# Editing a minibinder against a UrcA family protein

The target is a UrcA family protein from Microvirga, and the sequence used here may be a single domain of it.

Target sequence: MMFRAVAATCLLLAAGHAIAAPEKPKPASALVITNAREVPATDVAIGANGRTVRVTKPLASQAKTTLKLPKMPGCVVAIAANFADQSSVQMDEFDVCKDRTIRFTD

Starting design, an 82-residue minibinder: GEEEEDEEVELIFTFAEAEKEGGKLLAVSVRPKNDPDRPQISGHFSFYGKSEEERDAAVEARKKKLKSMTFRELREYFRRLQ

Backbone model:
């Protein structure tokens, strides 16, 4: 049975170096935040690089706003919102190198 | 079980959608109907799929499952997701 030796010698690494698809080179400088819910967003905040940036007034139903982001070494922000019906949203890992819009819906 | 965890709840669903990745996050807030001073619990779920229709179907299935659960079941379910 010596003819059935499996020559699986090179498992060494098709290490997927081509998969380093960093979206880091172009993080957005601003987010567009749309409240498509029927209730106002009473507080909207972005956590980025140890800073918190807030929308300055409640974001009415069907309204949108543009929130300038701080300069960041990376792509990840946290987004939090509270709404008038006492509900909330928390997104801990939003990638601003891939997306620059967030829409809240019912 | 604890009596407070079997009480009726209100579920409030909110979605957050990103444009380019086609991702959709479902956030759910659970409010006990009998004790407005008790802290709400919450959880969130991310969805990916091959199409918007498939992603929307998965979202609806998740909402249906959550609507069938008591406060106690929801608390334990969200704890396990961490």
């Amino acid at each position: 049975m010596m003819f059935r030796a499996v020559a699986a010698t090179c498992l060494l690494l098709a290490a997927g170096h081509a998969i380093a698809a960093p979206e880091k080179p172009k993080p957005a400088s601003a987010l567009v935040i749309t409240n498509a819910r029927e209730v106002p967003a009473t507080d909207v905040a972005i956590g980025a690089n140890g800073r918190t940036v807030r929308v300055t007034k409640p974001l009415a139903s069907q309204a949108k706003t543009t929130l300038k982001l701080p300069k960041m070494p990376g792509c990840v922000v946290a987004i939090a919102a509270n709404f008038a019906d006492q509900s909330s949203v928390q997104m801990d890992e939003f990638d601003v190198c891939k997306d620059r819009t967030i829409r809240f819906t019912d | 079980g604890e009596e407070e965890e079997d009480e009726e709840v209100e579920l409030i669903f909110t979605f957050a959608e990103a444009e380019k990745e086609g991702g959709k996050l479902l956030a759910v807030s659970v409010r006990p109907k009998n004790d407005p001073d008790r802290p709400q619990i919450s959880g969130h779920f991310s969805f990916y799929g091959k199409s918007e229709e498939e992603r929307d179907a998965a979202v609806e299935a998740r909402k249906k499952k959550l609507k069938s659960m008591t406060f106690r079941e929801l608390r334990e379910y969200f704890r396990r997701l961490q």

All structures here are computer models, and every effect on binding is predicted from those models rather than measured.

The binder lays its first strand alongside a target strand, with the backbones of binder F15 and E17 hydrogen bonded to those of target T105 and R103, respectively. Binder T14, A16 and A18 face a largely hydrophobic surface that includes target F83, V89, M91, F94 and F104, and T14 also hydrogen bonds to target R37. At one end of this strand, binder I12 rests against target S87. At the other, binder E19, K20 and E21 make backbone hydrogen bonds to target D99. On the binder's second strand, L25 and A27 cover target M91 and V89. Binder S29, R31 and the loop residue Q40 hydrogen bond to the backbone of target S88, D85 and Q86, respectively.

Each candidate is made from the best design so far, called the baseline, and compared with it. All edits are to the binder.

1. I12H/E19S/E21Q is expected to hurt binding badly. The candidate cannot be placed reliably on the target, so there are no new contacts to examine. In the baseline, I12 lies against target S87, E19 hydrogen bonds to target D99 and T101, and E21 sits beside target K98 and D99. Altering both ends of the first strand together may unseat it, but no single edit can be blamed. The starting design remains the baseline.

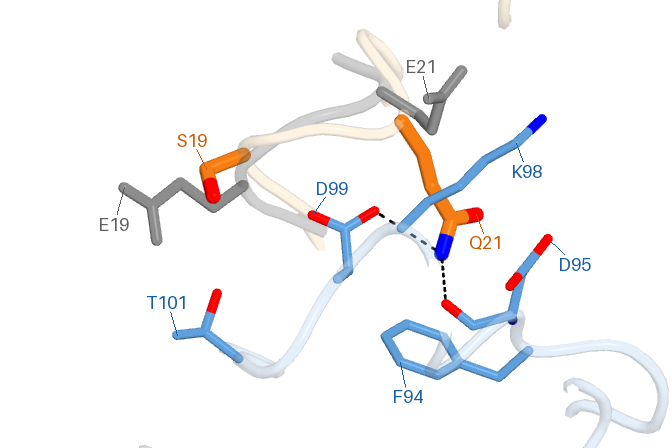
E21Q and E19S near target F94, D95, K98, D99 and T101, with old side chains in gray, new ones in orange and target residues in blue. These views use one predicted model apiece and draw its polar contacts as dashes; only those that persist from model to model count as bonds in the text.

2. E19D/H44N is expected to help. The shorter D19 rests against target T101 in place of the hydrogen bonds that E19 made. On the third strand, H44 only grazed target Q90, whereas N44 lies against it and hydrogen bonds to its backbone. A small amide is a natural partner for exposed backbone, which may explain the gain, although either edit could be responsible. Both are carried forward.

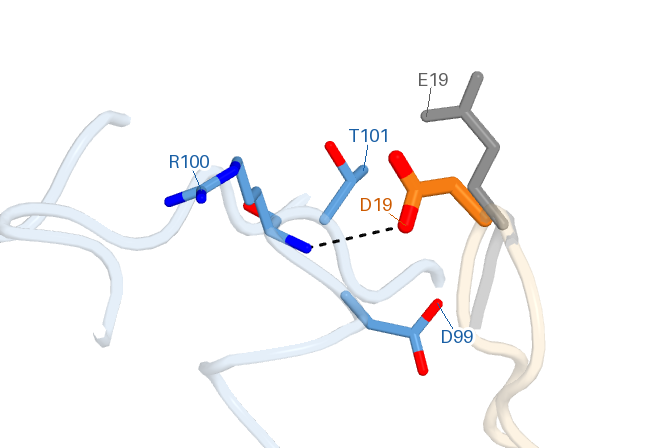
E19D beside target D99, R100 and T101.

3. A16I/R31T/N44S is expected to hurt. Binder A16 contacts target M91, I102 and F104, and the bulkier I16 exchanges I102 for target V89. T31 loses the hydrogen bond that R31 makes to target Q86 in this baseline, and S44 loses the one to the backbone of target Q90. The shorter polar side chains probably lack reach, and isoleucine may fit less neatly than alanine. A new hydrogen bond from binder E17 to target T105 does not rescue the candidate, which is dropped.

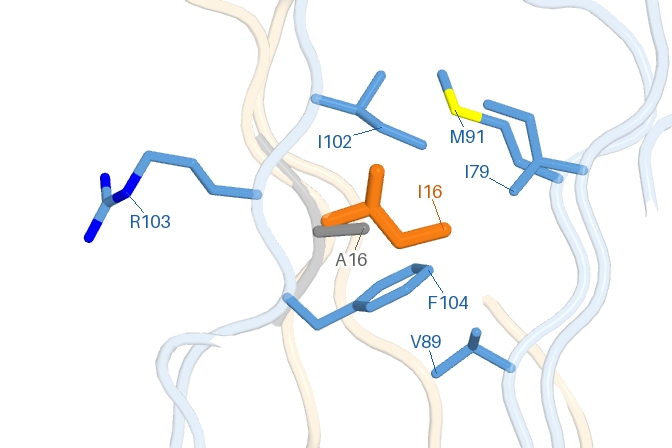
A16I among target I79, V89, M91, I102, R103 and F104.

4. The edits T14D/S29T/Q40Y are expected to hurt severely, and they leave no dependable model of the complex. Baseline T14 lies against target R37, F83 and V89, while S29 and Q40 hydrogen bond to the backbone of target S88 and Q86. Aspartate might seem a good partner for target R37, but burying its charge beside hydrophobic residues could be costly. The other edits may also disturb the bonds to the backbone. None is kept.

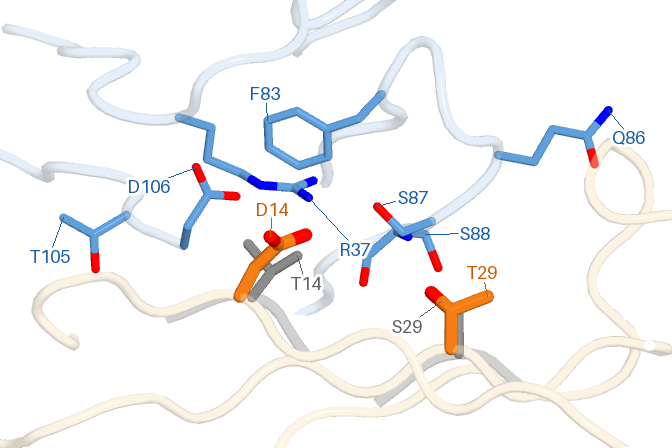
T14D and S29T, laid onto the earlier design's pose, with target R37, F83, Q86, S87, S88, T105 and D106.

5. With K20D/S46Y/F71Y, binding is expected to stay about the same. Position 20 keeps its backbone hydrogen bond to target D99, but where lysine sat near the positive target R100, aspartate sits near the negative D99. One repulsion may simply replace another. Y46 on the third strand only brushes target Q90, M91 and D92, and position 71 in the second helix stays out of the interface. The baseline is unchanged.

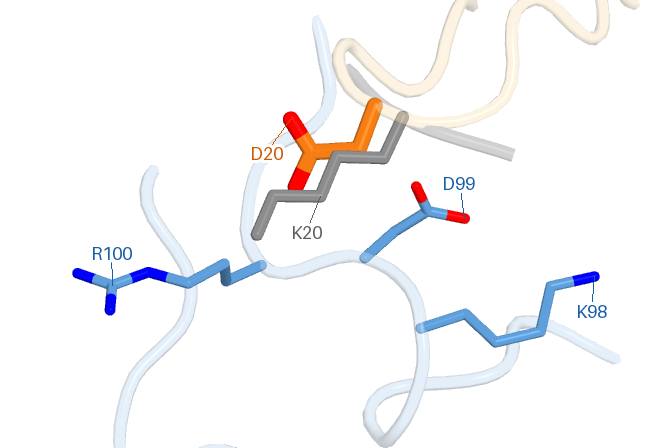
K20D next to target K98, D99 and R100.

6. On its own, I12Y is expected to hurt greatly. In the baseline, I12 on the first strand contacts target D85 and S87. Tyrosine retains only D85, and farther away binder N44 stops resting against target Q90. Because this is a single edit, the loss belongs to position 12. A plausible reading is that the large ring fits poorly here and shifts how the binder sits. Isoleucine stays.

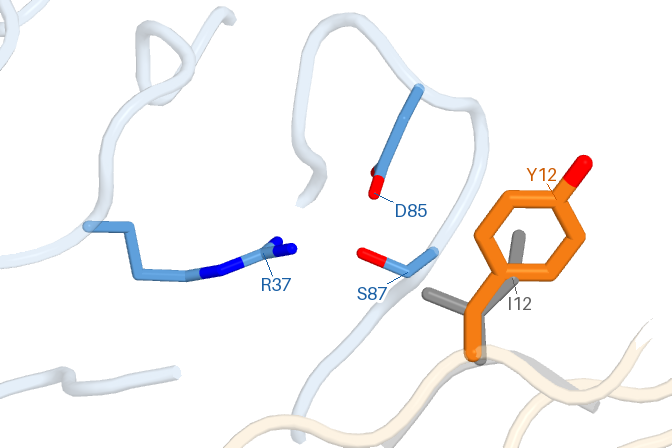
I12Y with target R37, D85 and S87.

7. K20D/G43L/F47I is expected to hurt. This time D20 loses the backbone hydrogen bond to target D99 and has no lasting contact. Positions 43 and 47, both on the third strand, do not engage the target before or after. Since K20D was tolerated in candidate 5, the other edits may be acting through the binder's own fold, alone or together with it. The candidate is set aside.

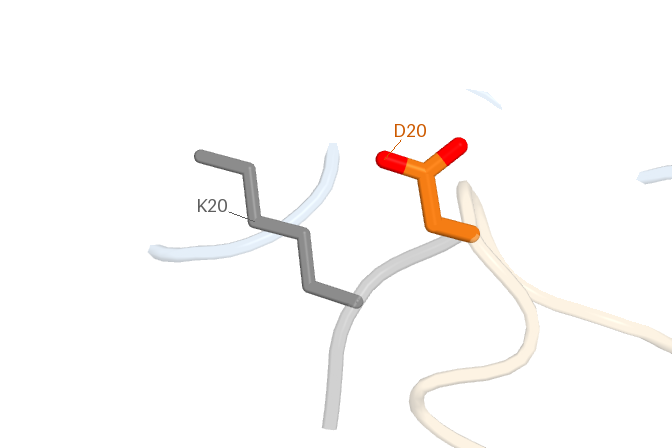
K20D, with the old binder laid onto the new pose and no target residue near enough to draw.

8. The single edit E17W is expected to help. Position 17 keeps its backbone pairing with target R103, and the tryptophan now also lies against that residue. Aromatic rings suit arginine, offering a flat face to its charged group and a nonpolar surface to its stem, so this contact may account for the gain. Nearby contacts shift too: binder A16 moves from target M91 to V89, and binder A27 picks up M91. This candidate becomes the baseline.

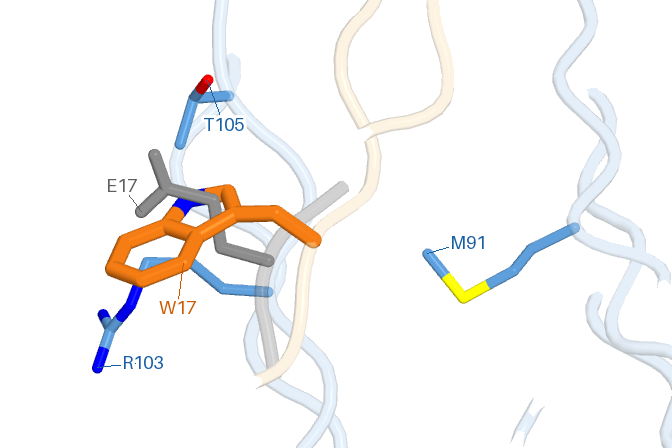
E17W alongside target M91, R103 and T105.

9. E8D/W17E/K20Y is expected to help. Glutamate returns to position 17, giving up the ring contact with target R103 but keeping the backbone pairing and hydrogen bonding to target T105. Y20 lies against target K98 and D99, where K20 offered a backbone hydrogen bond to D99. Loop position 8 makes no regular contact with either side chain. The tyrosine's broad surface against this target loop is the likeliest source of the gain, though no candidate isolates it. The new baseline carries E8D, E19D, K20Y and H44N.

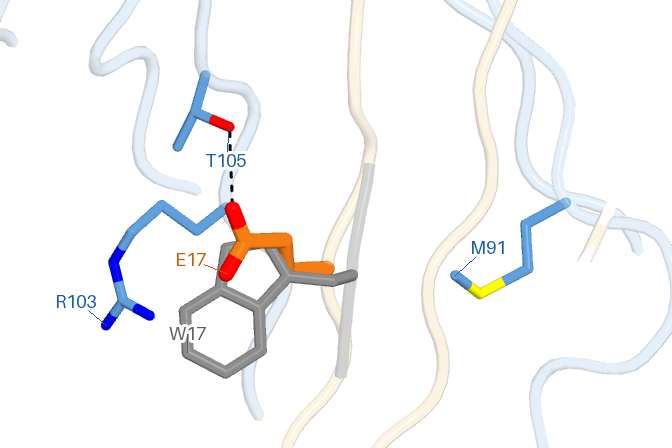
W17E alongside target M91, R103 and T105.

10. F13P/L26Y/S29D is expected to hurt a great deal. Positions 13 and 26 have only glancing target contacts before and after, but proline lacks a backbone NH and could distort the first strand just ahead of T14 and F15. On the second strand, D29 abandons the serine's hydrogen bond to the backbone of target S88, instead contacting target V89 and bonding to the backbone of Q90. The predicted loss comes despite a new salt bridge between binder E17 and target R103, so added contacts need not mean a better design. The edits are discarded.

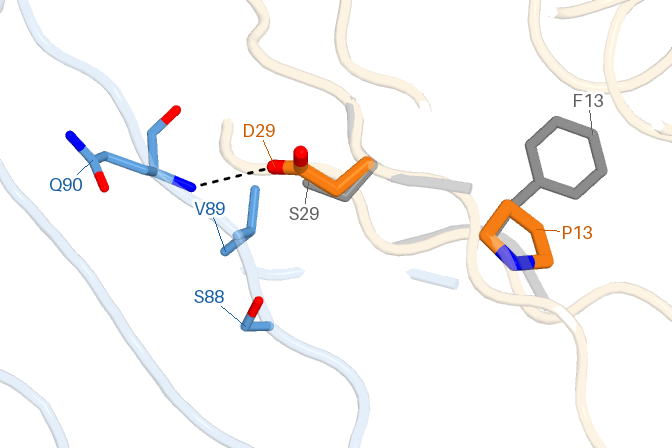
S29D and F13P, with target S88, V89 and Q90.

11. R62M is expected to make no real difference. The position lies in the first helix, and neither arginine nor methionine holds a contact with the target, which probably explains why removing the charge matters so little. The baseline keeps R62.

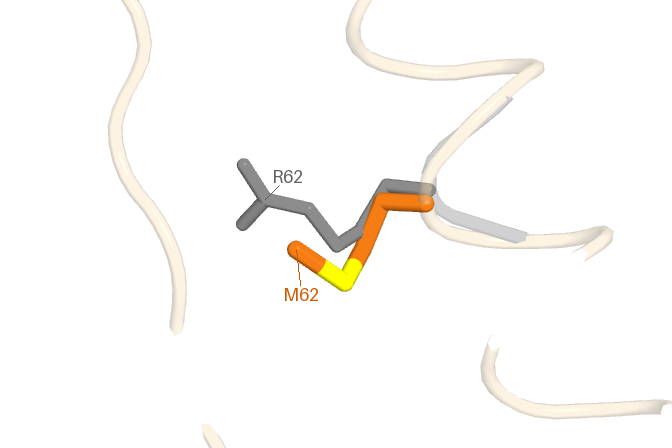
R62M, with no target residue close enough to show.

12. Little change is expected from S46K/K50E. On the third strand, K46 forms a salt bridge with target E93 where serine had no stable contact, while loop position 50 remains out of the interface. Salt bridges at an interface's edge often yield little because water already satisfies both charges, and that may be the case here. Neither edit is adopted.

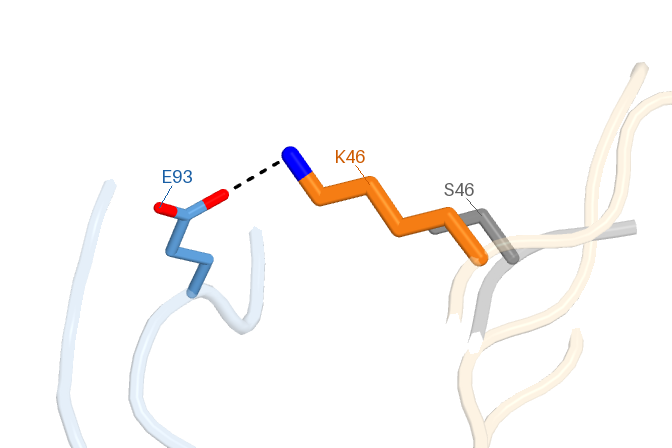
S46K and target E93.

13. F15Q/Y20W/L26V is expected to hurt markedly. Q15 keeps the backbone pairing with target T105 and adds hydrogen bonds to T105 and the backbone of target D106, but no longer lies against D106 as phenylalanine did. W20 still covers target K98 and D99, and V26 loses a faint contact with target M91. Elsewhere, binder A18 and A27 come off target M91, and binder A16 exchanges target V89 for I102. Poorer coverage of this hydrophobic patch may outweigh the new polar bonds, though it is unclear which edit causes it. The baseline stands.

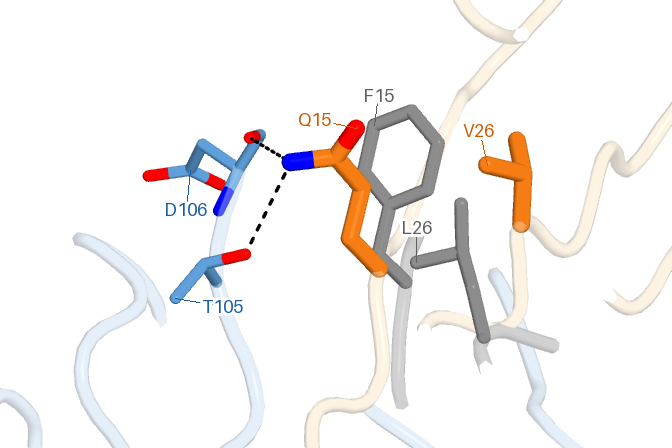
F15Q and L26V, with target T105 and D106.

14. F47I/A58G is expected to be neutral. Neither position 47 on the third strand nor position 58 in the first helix engages the target, before or after. Binder E17 gains a salt bridge to target R103 while binder Y20 loses contact with target D99. The tolerance of F47I here points toward G43L as the trouble in candidate 7, without proving it. The edits are not carried forward.

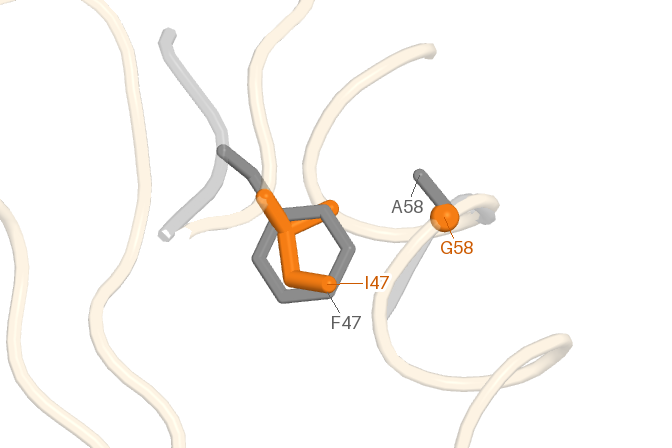
F47I and A58G, with no target residue within drawing range.

15. For P32V/K64A, binding is expected to hold steady. Position 32 on the second strand and position 64 in the first helix have no persistent target contact in either form. The salt bridge from binder E17 to target R103 appears again, with no evident benefit. The baseline is retained.

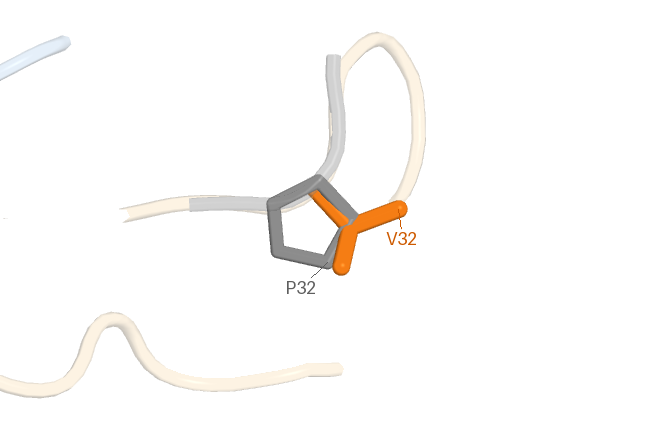
P32V, with no target residue near enough to appear.

16. K50E alone is expected neither to help nor to hurt. It reverses a charge in a binder loop that stays clear of the target. This also suggests that in candidate 12 it was not masking a benefit from the K46 salt bridge. K50 stays.

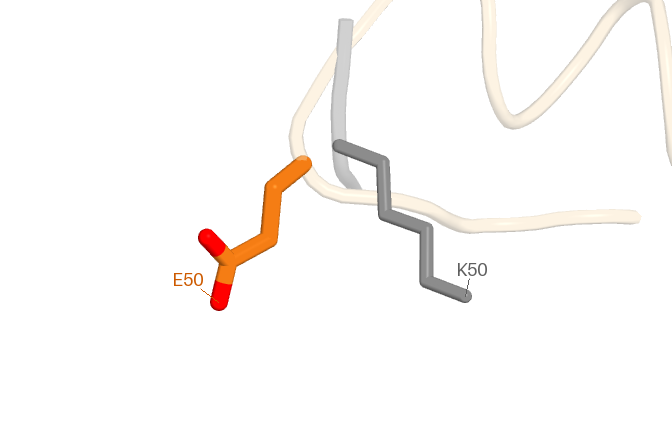
K50E, with no target residue close enough to draw.

17. Combining K50E/R62M is expected to leave binding much as it is. Neither the loop site nor the helix site gains a target contact, although binder E17 again pairs with target R103. Edits that were neutral separately are neutral together, and they are not kept.

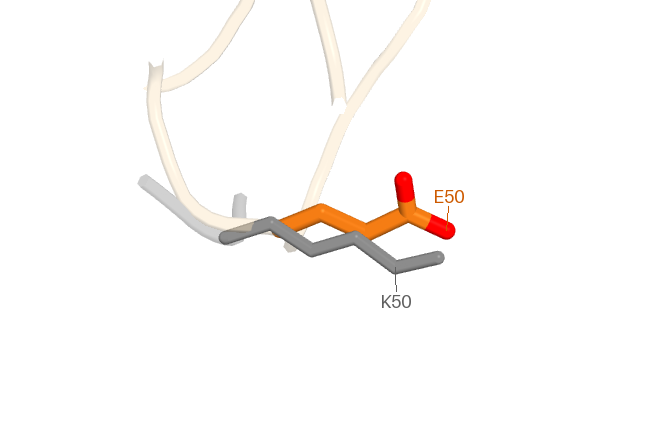
The K50E site of K50E/R62M, with no target residue near enough to show.

The best design overall is candidate 9, which differs from the start by E8D/E19D/K20Y/H44N and is predicted to bind far better.

Final design: GEEEEDEDVELIFTFAEADYEGGKLLAVSVRPKNDPDRPQISGNFSFYGKSEEERDAAVEARKKKLKSMTFRELREYFRRLQ

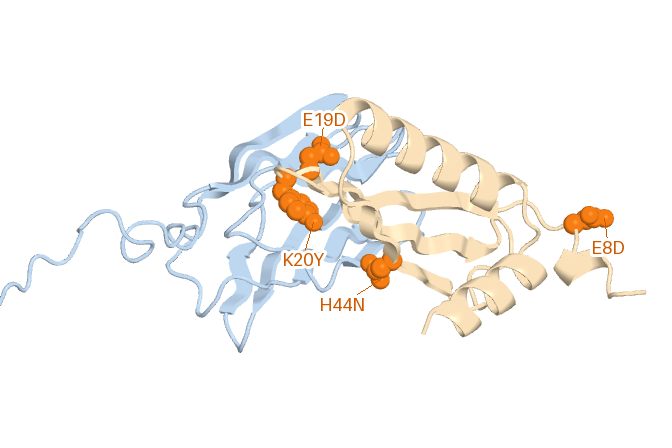
The whole final complex, with the target in pale blue, the binder in pale orange and the side chains that differ from the start as orange spheres.

The final interface is modelled with confidence, and the predictions favor a binder built around an intact first strand, with positions 15 and 17 pairing with the backbone of target T105 and R103. They favor keeping phenylalanine at 15, while 17 accepts either glutamate or tryptophan, with tryptophan ahead in the only direct comparison. Small, uncharged side chains at binder 14, 16, 18 and 27, together with L25, cover target F83, V89, M91, F94 and F104. At the target's K98 and D99 loop, the favored combination is aspartate at binder 19 and tyrosine at 20.

Around this core, the predictions favor polar side chains that can reach the target's backbone from D85 to S88, as binder S29, R31 and Q40 do. Binder K63 and K67 add hydrogen bonds to target T105 and D106. Binder N44 arrived with a gain but is not among the final model's main contacts, so its role is less certain.

The clearest thing to avoid is tyrosine in place of binder I12. Proline in the first strand, acidic residues at 14 or 29, a polar residue at 15, and a bulkier 16 or shorter 31 are also suspect, though each was tried only alongside other edits. Extra salt bridges and edits away from the interface bring no clear predicted benefit on their own.